Reading a minibinder interface on methylmalonyl-CoA mutase

The surface covered by this binder lies on methylmalonyl-CoA mutase from Streptomyces. It consists mainly of a helix bearing aromatic, aliphatic and acidic side chains, the loop leading into that helix, and part of a neighbouring helix.

Target sequence: MSSRPPVAVVTTVTSDAHTWNLVYLQLLLEERGWQVINLGPCTPIGLVVESLAESDVDLLLVSTVNGHGLLEAPALLDAVLHVPERVRPPVVLGGKLHTHGEVGDDEVRRLRDMGFAEVFVGETAVDTFHAYLSGFSASSTANAA

The starting design, a helical minibinder of 68 residues: SLLSVLQQMAMVVHIAQRKGDPRIKRRLLRLMEASAVVQRVMRRFAKGGETVEQLAQRFVREHPELYN

Predicted starting complex, target first:
């Protein structure tokens, strides 16, 4: 095990008032030994940036279910990319990013090209997120030793 | 609206049932049962002593078009 639990910030886009998706992800992370800072619904971008400056954050998870993720998540990512590199965690994005249907492979690739470390959409999203966390923790433990 | 809360509640319970550790679902349901807005949903939509989980499961069964 690492010498201290990893820290995740769980957040959404400013237009999204949903809460239960964030709670579910917090519980998922906590069961895997993470400490979670849940910023709540309707998250202002400035609050996200402040949370990164105030803590040693290992992962920023952006989850939205109102369908505005493709529109709003890039601005949030851009703000995070302007923080100093030493406090900049990997940023991952998940949920219902489009009002109609699933986000396709081309759209996922575009989001990753912008700088998202991973994108979790569709029926496999939770399984893929579990796999990401397993690889993340194993890598962090090896480096910390 | 209370209906939109029910829709989100049902979606998250549905995901937790299919993809999650049973401990996560149990903790989620406990938090939902303690939520004032969820209790308003229960008073409005629940039948015959349904639990939060039972209402969520019934909502998914009655609205398959929302969960495809």
């Amino acid at each position: 095990m690492s010498s201290r639990p990893p820290v995740a910030v769980v957040t959404t886009v400013t237009s999204d008032a949903h809460t239960w998706n964030l709670v579910y992800l917090q519980l998922l992370l906590e069961e895997r030994g993470w400490q979670v800072i849940n910023l709540g619904p309707c998250t202002p971008i400035g609050l996200v940036v402040e949370s990164l400056a105030e803590s040693d954050v290992d992962l920023l998870l952006v989850s939205t279910v109102n369908g505005h993720g493709l529109l709003e998540a890039p601005a949030l990512l851009d703000a995070v990319l302007h923080v100093p590199e030493r406090v900049r965690p990997p940023v991952v994005l998940g949920g219902k990013l489009h009002t109609h249907g699933e986000v396709g492979d081309d759209e996922v690739r575009r989001l990753r090209d912008m700088g998202f470390a991973e994108v979790f959409v569709g029926e496999t999203a939770v399984d893929t997120f579990h796999a990401y966390l397993s690889g993340f923790s194993a890598s962090s433990t090896a480096n910390a030793a | 609206s209370l209906l939109s809360v029910l829709q989100q509640m049902a979606m998250v319970v549905h995901i937790a049932q299919r993809k999650g550790d049973p401990r996560i679902k149990r903790r989620l349901l406990r938090l939902m049962e303690a939520s004032a807005v969820v209790q308003r949903v229960m008073r409005r939509f629940a039948k015959g002593g349904e639990t939060v989980e039972q209402l969520a499961q019934r909502f998914v069964r009655e609205h398959p078009e929302l969960y495809n």

Every structure and outcome here is computed, so a gain or loss in binding is a prediction and has not been measured. Each mutant is made from and compared with the current lead, which at first is the starting design.

On the binder's first helix, Gln8 touches target His18 and Trp20 and hydrogen-bonds to Asn21. What happens with aspartate in place of Gln8?

Prediction: A gain, and this mutant becomes the current lead. Asp8 keeps both ring contacts and hydrogen-bonds to the backbone of target Thr19 and Trp20, while binder Val12 picks up target Asn21. A short, negative side chain probably suits the free backbone NH groups where the target helix begins.

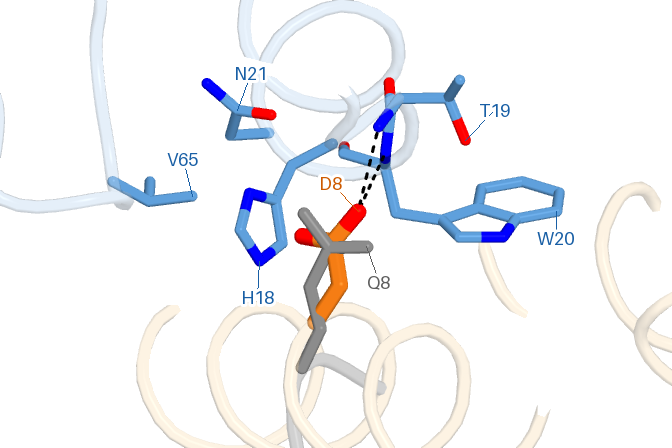
Aspartate in place of Gln8, with the old side chain gray, the new one orange, and target His18, Thr19, Trp20, Asn21 and Val65 blue. Dashes in these pictures mark polar contacts in a single prediction; a bond that most other predictions lack is treated as absent in the text.

Binder Asp8 now rests against target His18 and Trp20 and bonds to the nearby backbone. How does tryptophan in place of Asp8 fare?

Prediction: The loss is large, and the binder cannot be placed reliably. The bulky ring cannot accept those hydrogen bonds and may not fit the space.

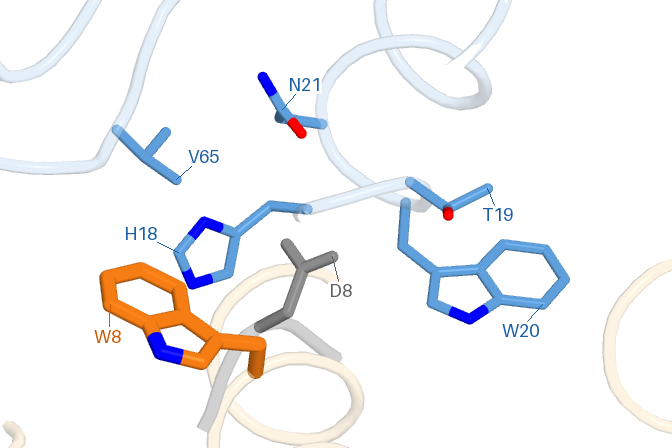
Tryptophan in place of Asp8, near target His18, Thr19, Trp20 and Asn21.

Binder Ser4, on the first helix, grazes target His18, and binder Ser35, in a loop, touches target Trp20. What follows from glutamine in place of Ser4 together with methionine in place of Ser35?

Prediction: A large loss, with no dependable model of the complex. Methionine might crowd target Trp20, but the effects of the two substitutions cannot be separated.

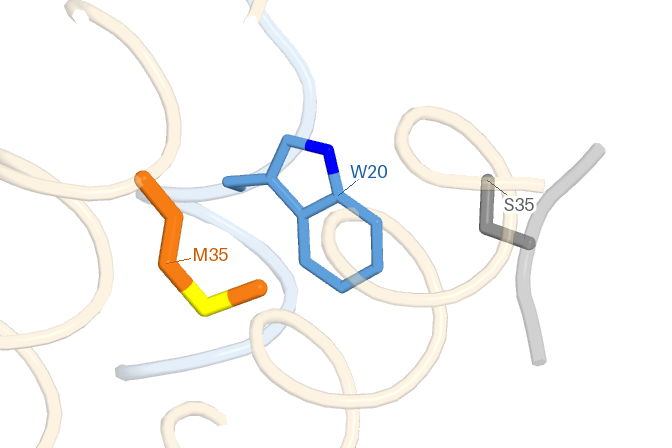
Methionine in place of Ser35 beside target Trp20, with the mutant laid onto the earlier design's pose.

On the binder's second helix, Ile24 nestles among target Tyr24, Leu28 and Glu31. What does methionine in place of Ile24 do?

Prediction: It brings a large loss. Met24 still meets target Tyr24 and Leu28, and trades Glu31 for Leu27. That shift hardly explains the size of the effect, though branched isoleucine may fill the space more snugly than flexible methionine.

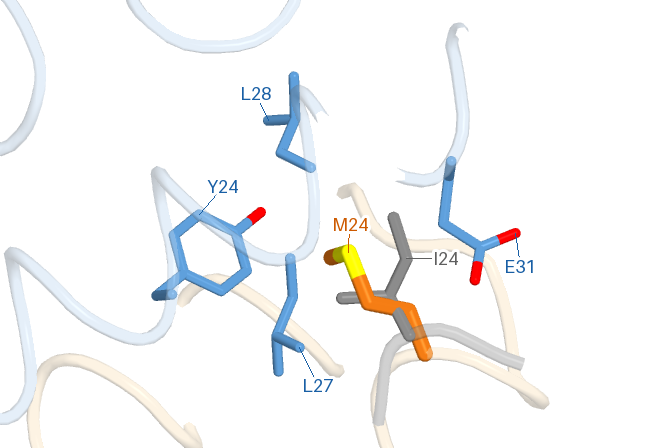
Methionine in place of Ile24, among target Tyr24, Leu27, Leu28 and Glu31.

Pro22, early in the binder's second helix, has no consistent contact with the target. What is expected of isoleucine in place of Pro22?

Prediction: A gain, so Ile22 joins Asp8 in the current lead. It makes no lasting target contact either, and contacts fade between binder Ala16 and target Tyr24 and between binder Leu28 and target Trp20. The contacts do not explain the gain, which might arise within the binder's own fold.

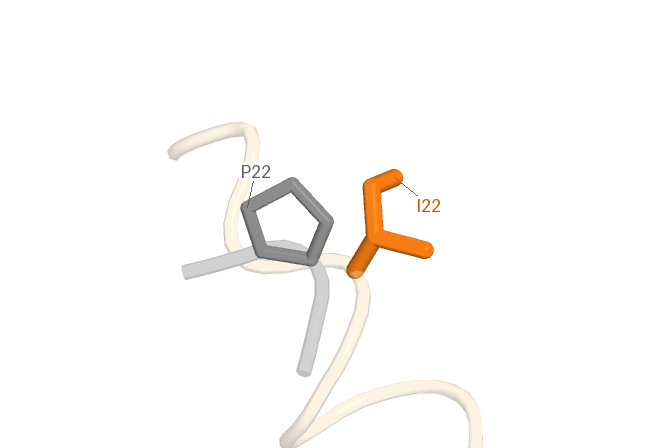
Isoleucine in place of Pro22, with no target residue near enough to draw.

Ile15, on the binder's first helix, lies against target Tyr24. What is the effect of aspartate in place of Ile15?

Prediction: This mutant shows a loss. Asp15 still reaches the tyrosine, but a small charged group is probably a poorer partner for the ring than a hydrocarbon side chain.

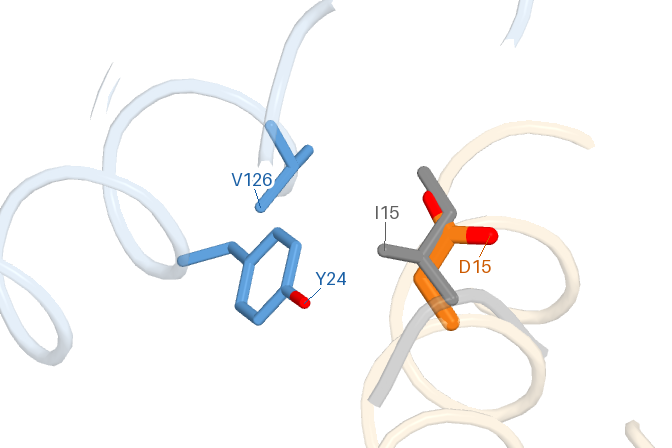
Aspartate in place of Ile15, with target Tyr24 and Val126.

The next binder residue, Ala16, only brushes target Tyr24. What about isoleucine in place of Ala16?

Prediction: A large loss results. Ile16 presses against the tyrosine, and target Trp20 regains binder Leu28 but loses binder Met9. The added bulk may shift how the helices sit, so a new contact need not mean a better fit.

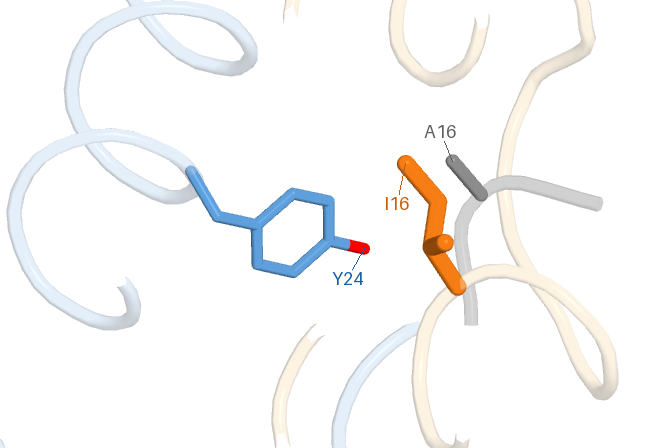
Isoleucine in place of Ala16, next to target Tyr24.

From the binder's third helix, Val38 touches target Trp20. How does tyrosine in place of Val38 compare?

Prediction: It gives a large loss. Tyr38 holds no steady contact with the target, which suggests that its ring cannot use the small space valine occupies beside the tryptophan.

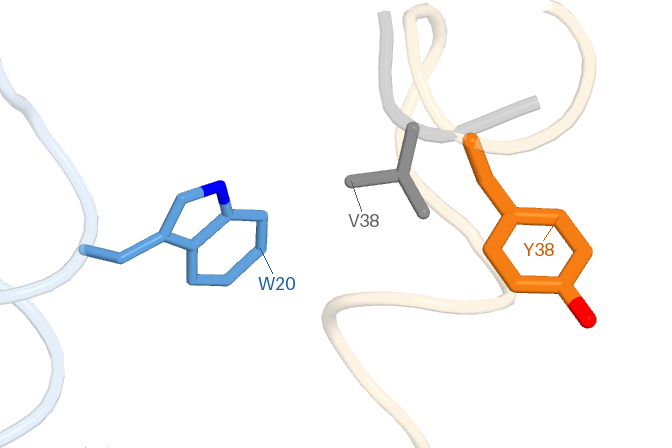
Tyrosine in place of Val38, shown with target Trp20.

Binder Leu28, on the second helix, sits against target Val23, Tyr24 and Leu27. What comes of phenylalanine in place of Leu28?

Prediction: A large loss, leaving the binder's position uncertain. Phenylalanine is hydrophobic too, so the likely trouble is the shape of a broad, rigid ring in a closely fitted site.

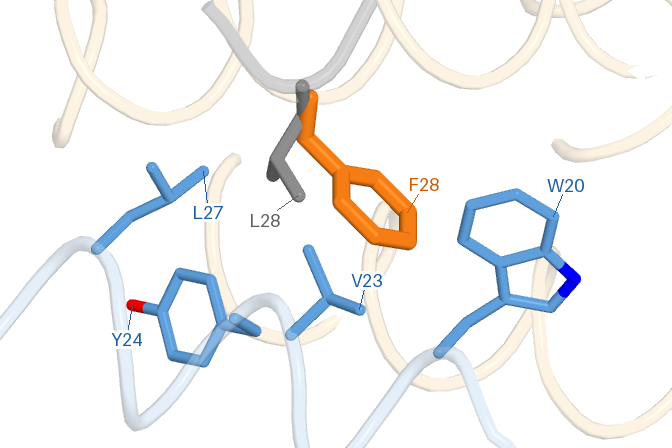
Phenylalanine in place of binder Leu28, facing target Trp20, Val23, Tyr24 and Leu27.

In the current lead, Asp8 touches target His18 and Trp20 and bonds to the backbone of Thr19, Trp20 and Asn21. Binder Arg27, on the second helix, lies along target Leu27 and forms salt bridges with Glu30 and Glu31. What happens with asparagine in place of Asp8 and glutamate in place of Arg27?

Prediction: Together they cause a large loss, and no trustworthy arrangement emerges. Asparagine removes the charge at the start of the target helix, while glutamate faces like charges. Either or both could be responsible.

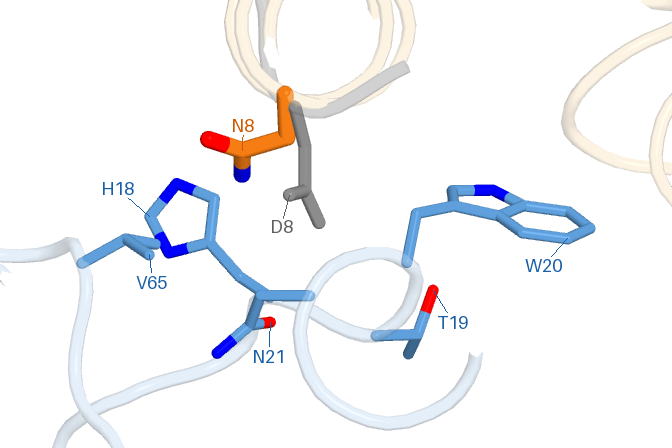
Asparagine in place of Asp8, overlaid on the earlier design's pose near target His18, Thr19, Trp20 and Asn21.

Binder Asp8 meets target His18 and Trp20 and the backbone from Thr19 to Asn21. With Ile22 present, what does glutamine in place of Asp8, the starting residue restored, do?

Prediction: The reversal is a loss. Gln8 keeps the ring contacts and bonds to the backbone of target Thr19 and Trp20 but not Asn21, and binder Met9 leaves Trp20. Since glutamine also reaches the backbone, aspartate's advantage plausibly lies in its charge and shorter length.

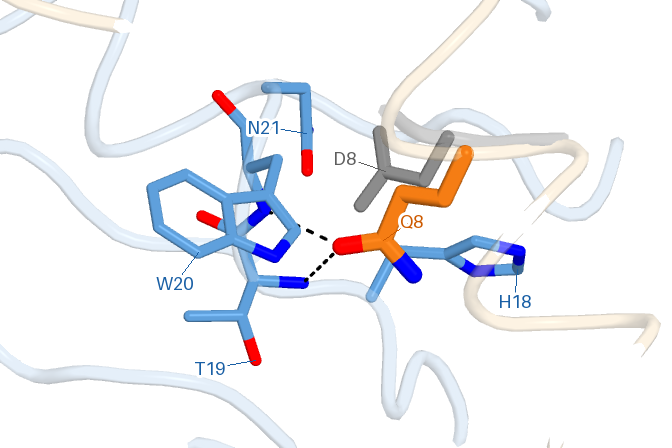
Glutamine in place of Asp8, beside target His18, Thr19, Trp20 and Asn21.

Binder Leu28 contacts target Val23, Tyr24 and Leu27. How does tyrosine in place of Leu28 fare?

Prediction: There is a large loss, without a reliable bound structure. As with phenylalanine, the ring probably fits poorly, and burying a hydroxyl could add to the cost.

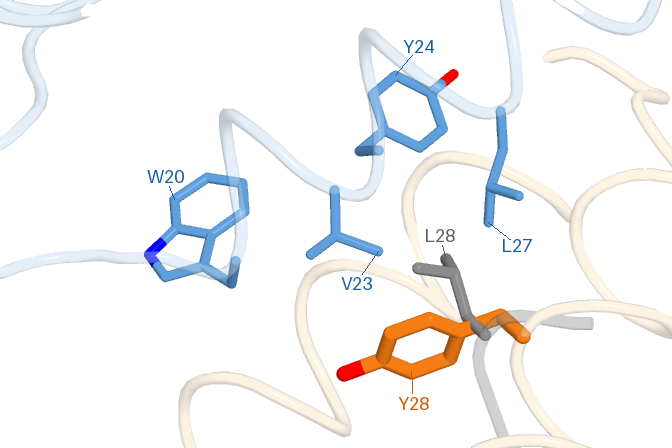
Tyrosine in place of binder Leu28, with target Trp20, Val23, Tyr24 and Leu27.

Binder Ile15 touches target Tyr24, while binder Arg27 touches target Leu27 and pairs with Glu30 and Glu31. What follows from histidine in place of Ile15 plus lysine in place of Arg27?

Prediction: The pair yields a loss. His15 stays on the tyrosine, and Lys27 keeps target Leu27 and Glu31 but gives up Glu30. Binder Met9 also loses target Trp20, and binder Leu31 loses target Leu27. The missing salt bridge or the more polar residue at position 15 may contribute, but neither is isolated.

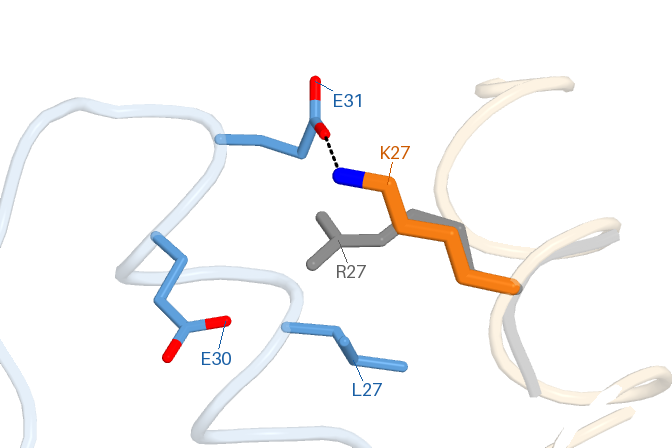
Lysine in place of Arg27, opposite target Leu27, Glu30 and Glu31.

Leu31, on the binder's second helix, spans target Trp20 and Leu27. What is expected of tryptophan in place of Leu31?

Prediction: A loss. Trp31 keeps target Trp20 but exchanges Leu27 for Val23, and binder Leu28 regains Trp20. The larger ring seems to find room at the expense of leucine's fit against the target helix.

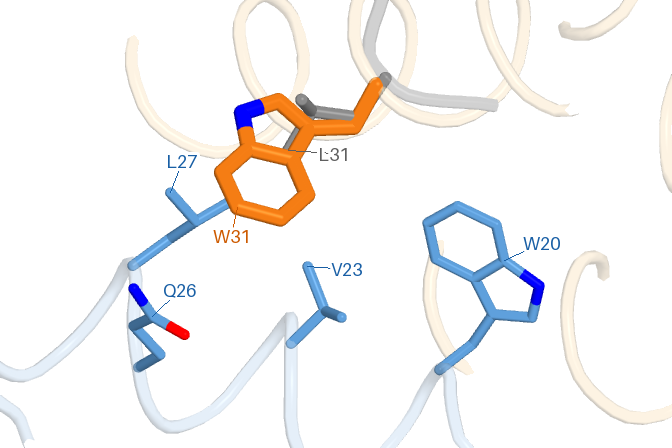
Tryptophan in place of Leu31, near target Trp20, Val23, Gln26 and Leu27.

On the binder's second helix, Arg23 touches target Glu31 and forms a salt bridge with it, while Arg27 engages target Leu27, Glu30 and Glu31. What about lysine in place of Arg23 with leucine in place of Arg27?

Prediction: The loss is large, and how the proteins meet is unresolved. Leucine cannot form salt bridges, which is a plausible cause, although the lysine may share responsibility.

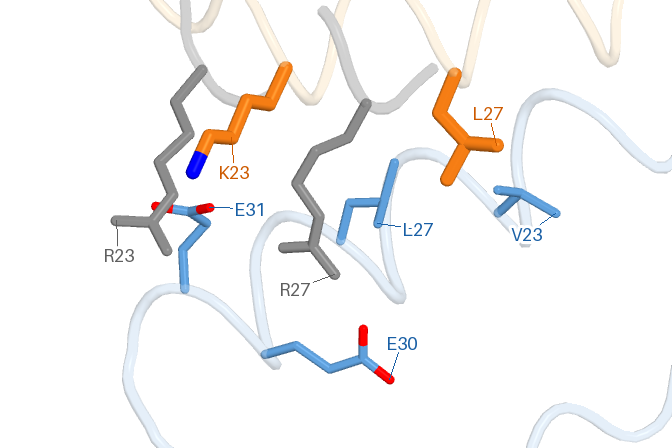
Leucine in place of Arg27 and lysine in place of Arg23, with target Val23, Leu27, Glu30 and Glu31.

Target Val23, Tyr24 and Leu27 surround binder Leu28. What does glutamate in place of Leu28 bring?

Prediction: A large loss, with no convincing placement of the binder. Burying a charge among these side chains is probably costly. Taken with the aromatic mutants, this suggests that the site needs both leucine's shape and its nonpolar character.

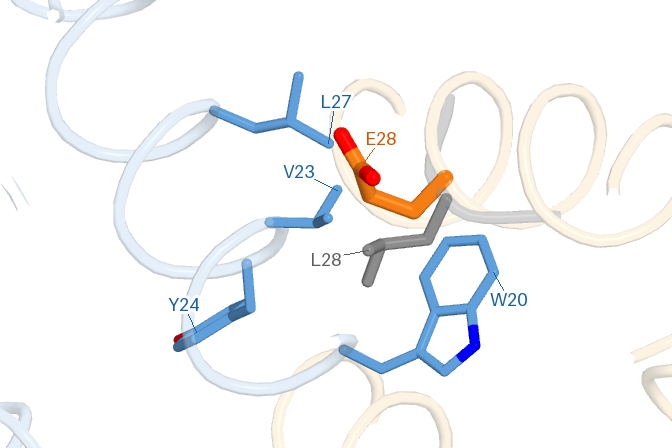
Glutamate in place of binder Leu28, superimposed on the earlier design's pose by target Trp20, Val23, Tyr24 and Leu27.

Arg26, on the binder's second helix, has no regular target partner, and binder Ser35 touches target Trp20. What happens with glutamate in place of Arg26 and aspartate in place of Ser35?

Prediction: A gain, and both substitutions enter the current lead. Glu26 has no regular partner either and Asp35 remains against the tryptophan, so the contacts offer no explanation. The new charges might steady the binder's arginine-rich helix or its loop, but neither substitution can be credited alone.

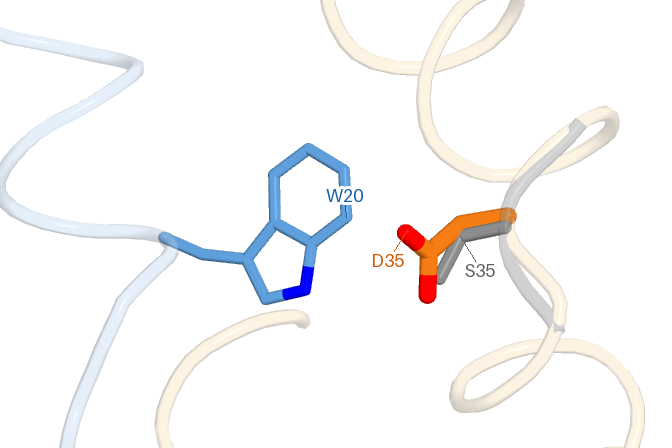
Aspartate in place of Ser35, beside target Trp20.

Binder Arg27 still lies across target Leu27 and bridges to Glu30 and Glu31. What is the effect of alanine in place of Arg27?

Prediction: A large loss follows, and the complex cannot be modelled with confidence. This substitution isolates position 27, supporting the inference that arginine's reach and positive charge help hold the binder at the acidic patch.

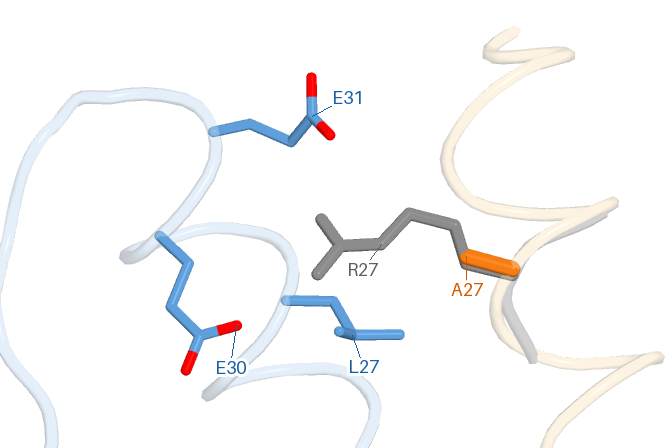
Alanine in place of Arg27, laid onto the earlier design's pose with target Leu27, Glu30 and Glu31.

The best design overall carries Asp8, Ile22, Glu26 and Asp35. It shows a large predicted gain over the start, and its interface is modelled with confidence.

Final sequence: SLLSVLQDMAMVVHIAQRKGDIRIKERLLRLMEADAVVQRVMRRFAKGGETVEQLAQRFVREHPELYN

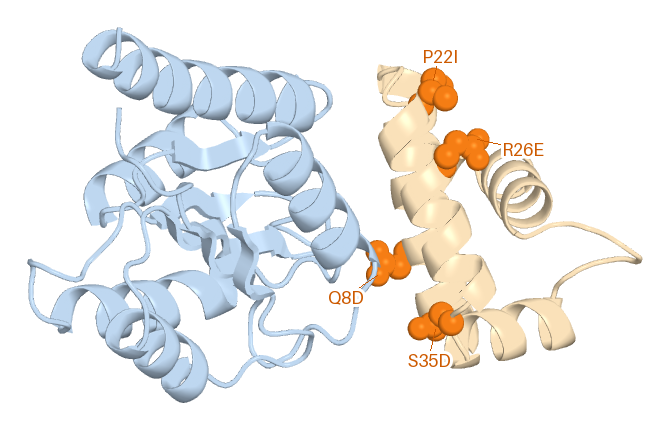
The whole final complex, with the target pale blue, the binder pale orange, and side chains that differ from the start as orange spheres.

The predictions favor a binder that follows the chemistry of the target helix from end to end. Where that helix begins, they favor aspartate at binder position 8, accepting backbone hydrogen bonds. At the acidic end, they favor arginine at position 27, reaching target Glu30 and Glu31. Binder Arg23 and Lys19 add modelled salt bridges to target Glu31 and Asp127 respectively, though neither is tested alone.

In between, the predictions favor closely fitted aliphatic side chains. Binder Ile15, Ile24, Leu28, Leu31 and Val38 together cover target Trp20, Tyr24 and Leu27, with a small alanine alongside at binder position 16. Ile22 and the pairing of Glu26 with Asp35 are also favored, for reasons the contacts leave open.

The changes to avoid, by these predictions, are aromatic rings at binder positions 8, 28, 31 and 38, extra bulk at 16, methionine at 24, negative charge at 15 or 28, and removal of the arginine at 27.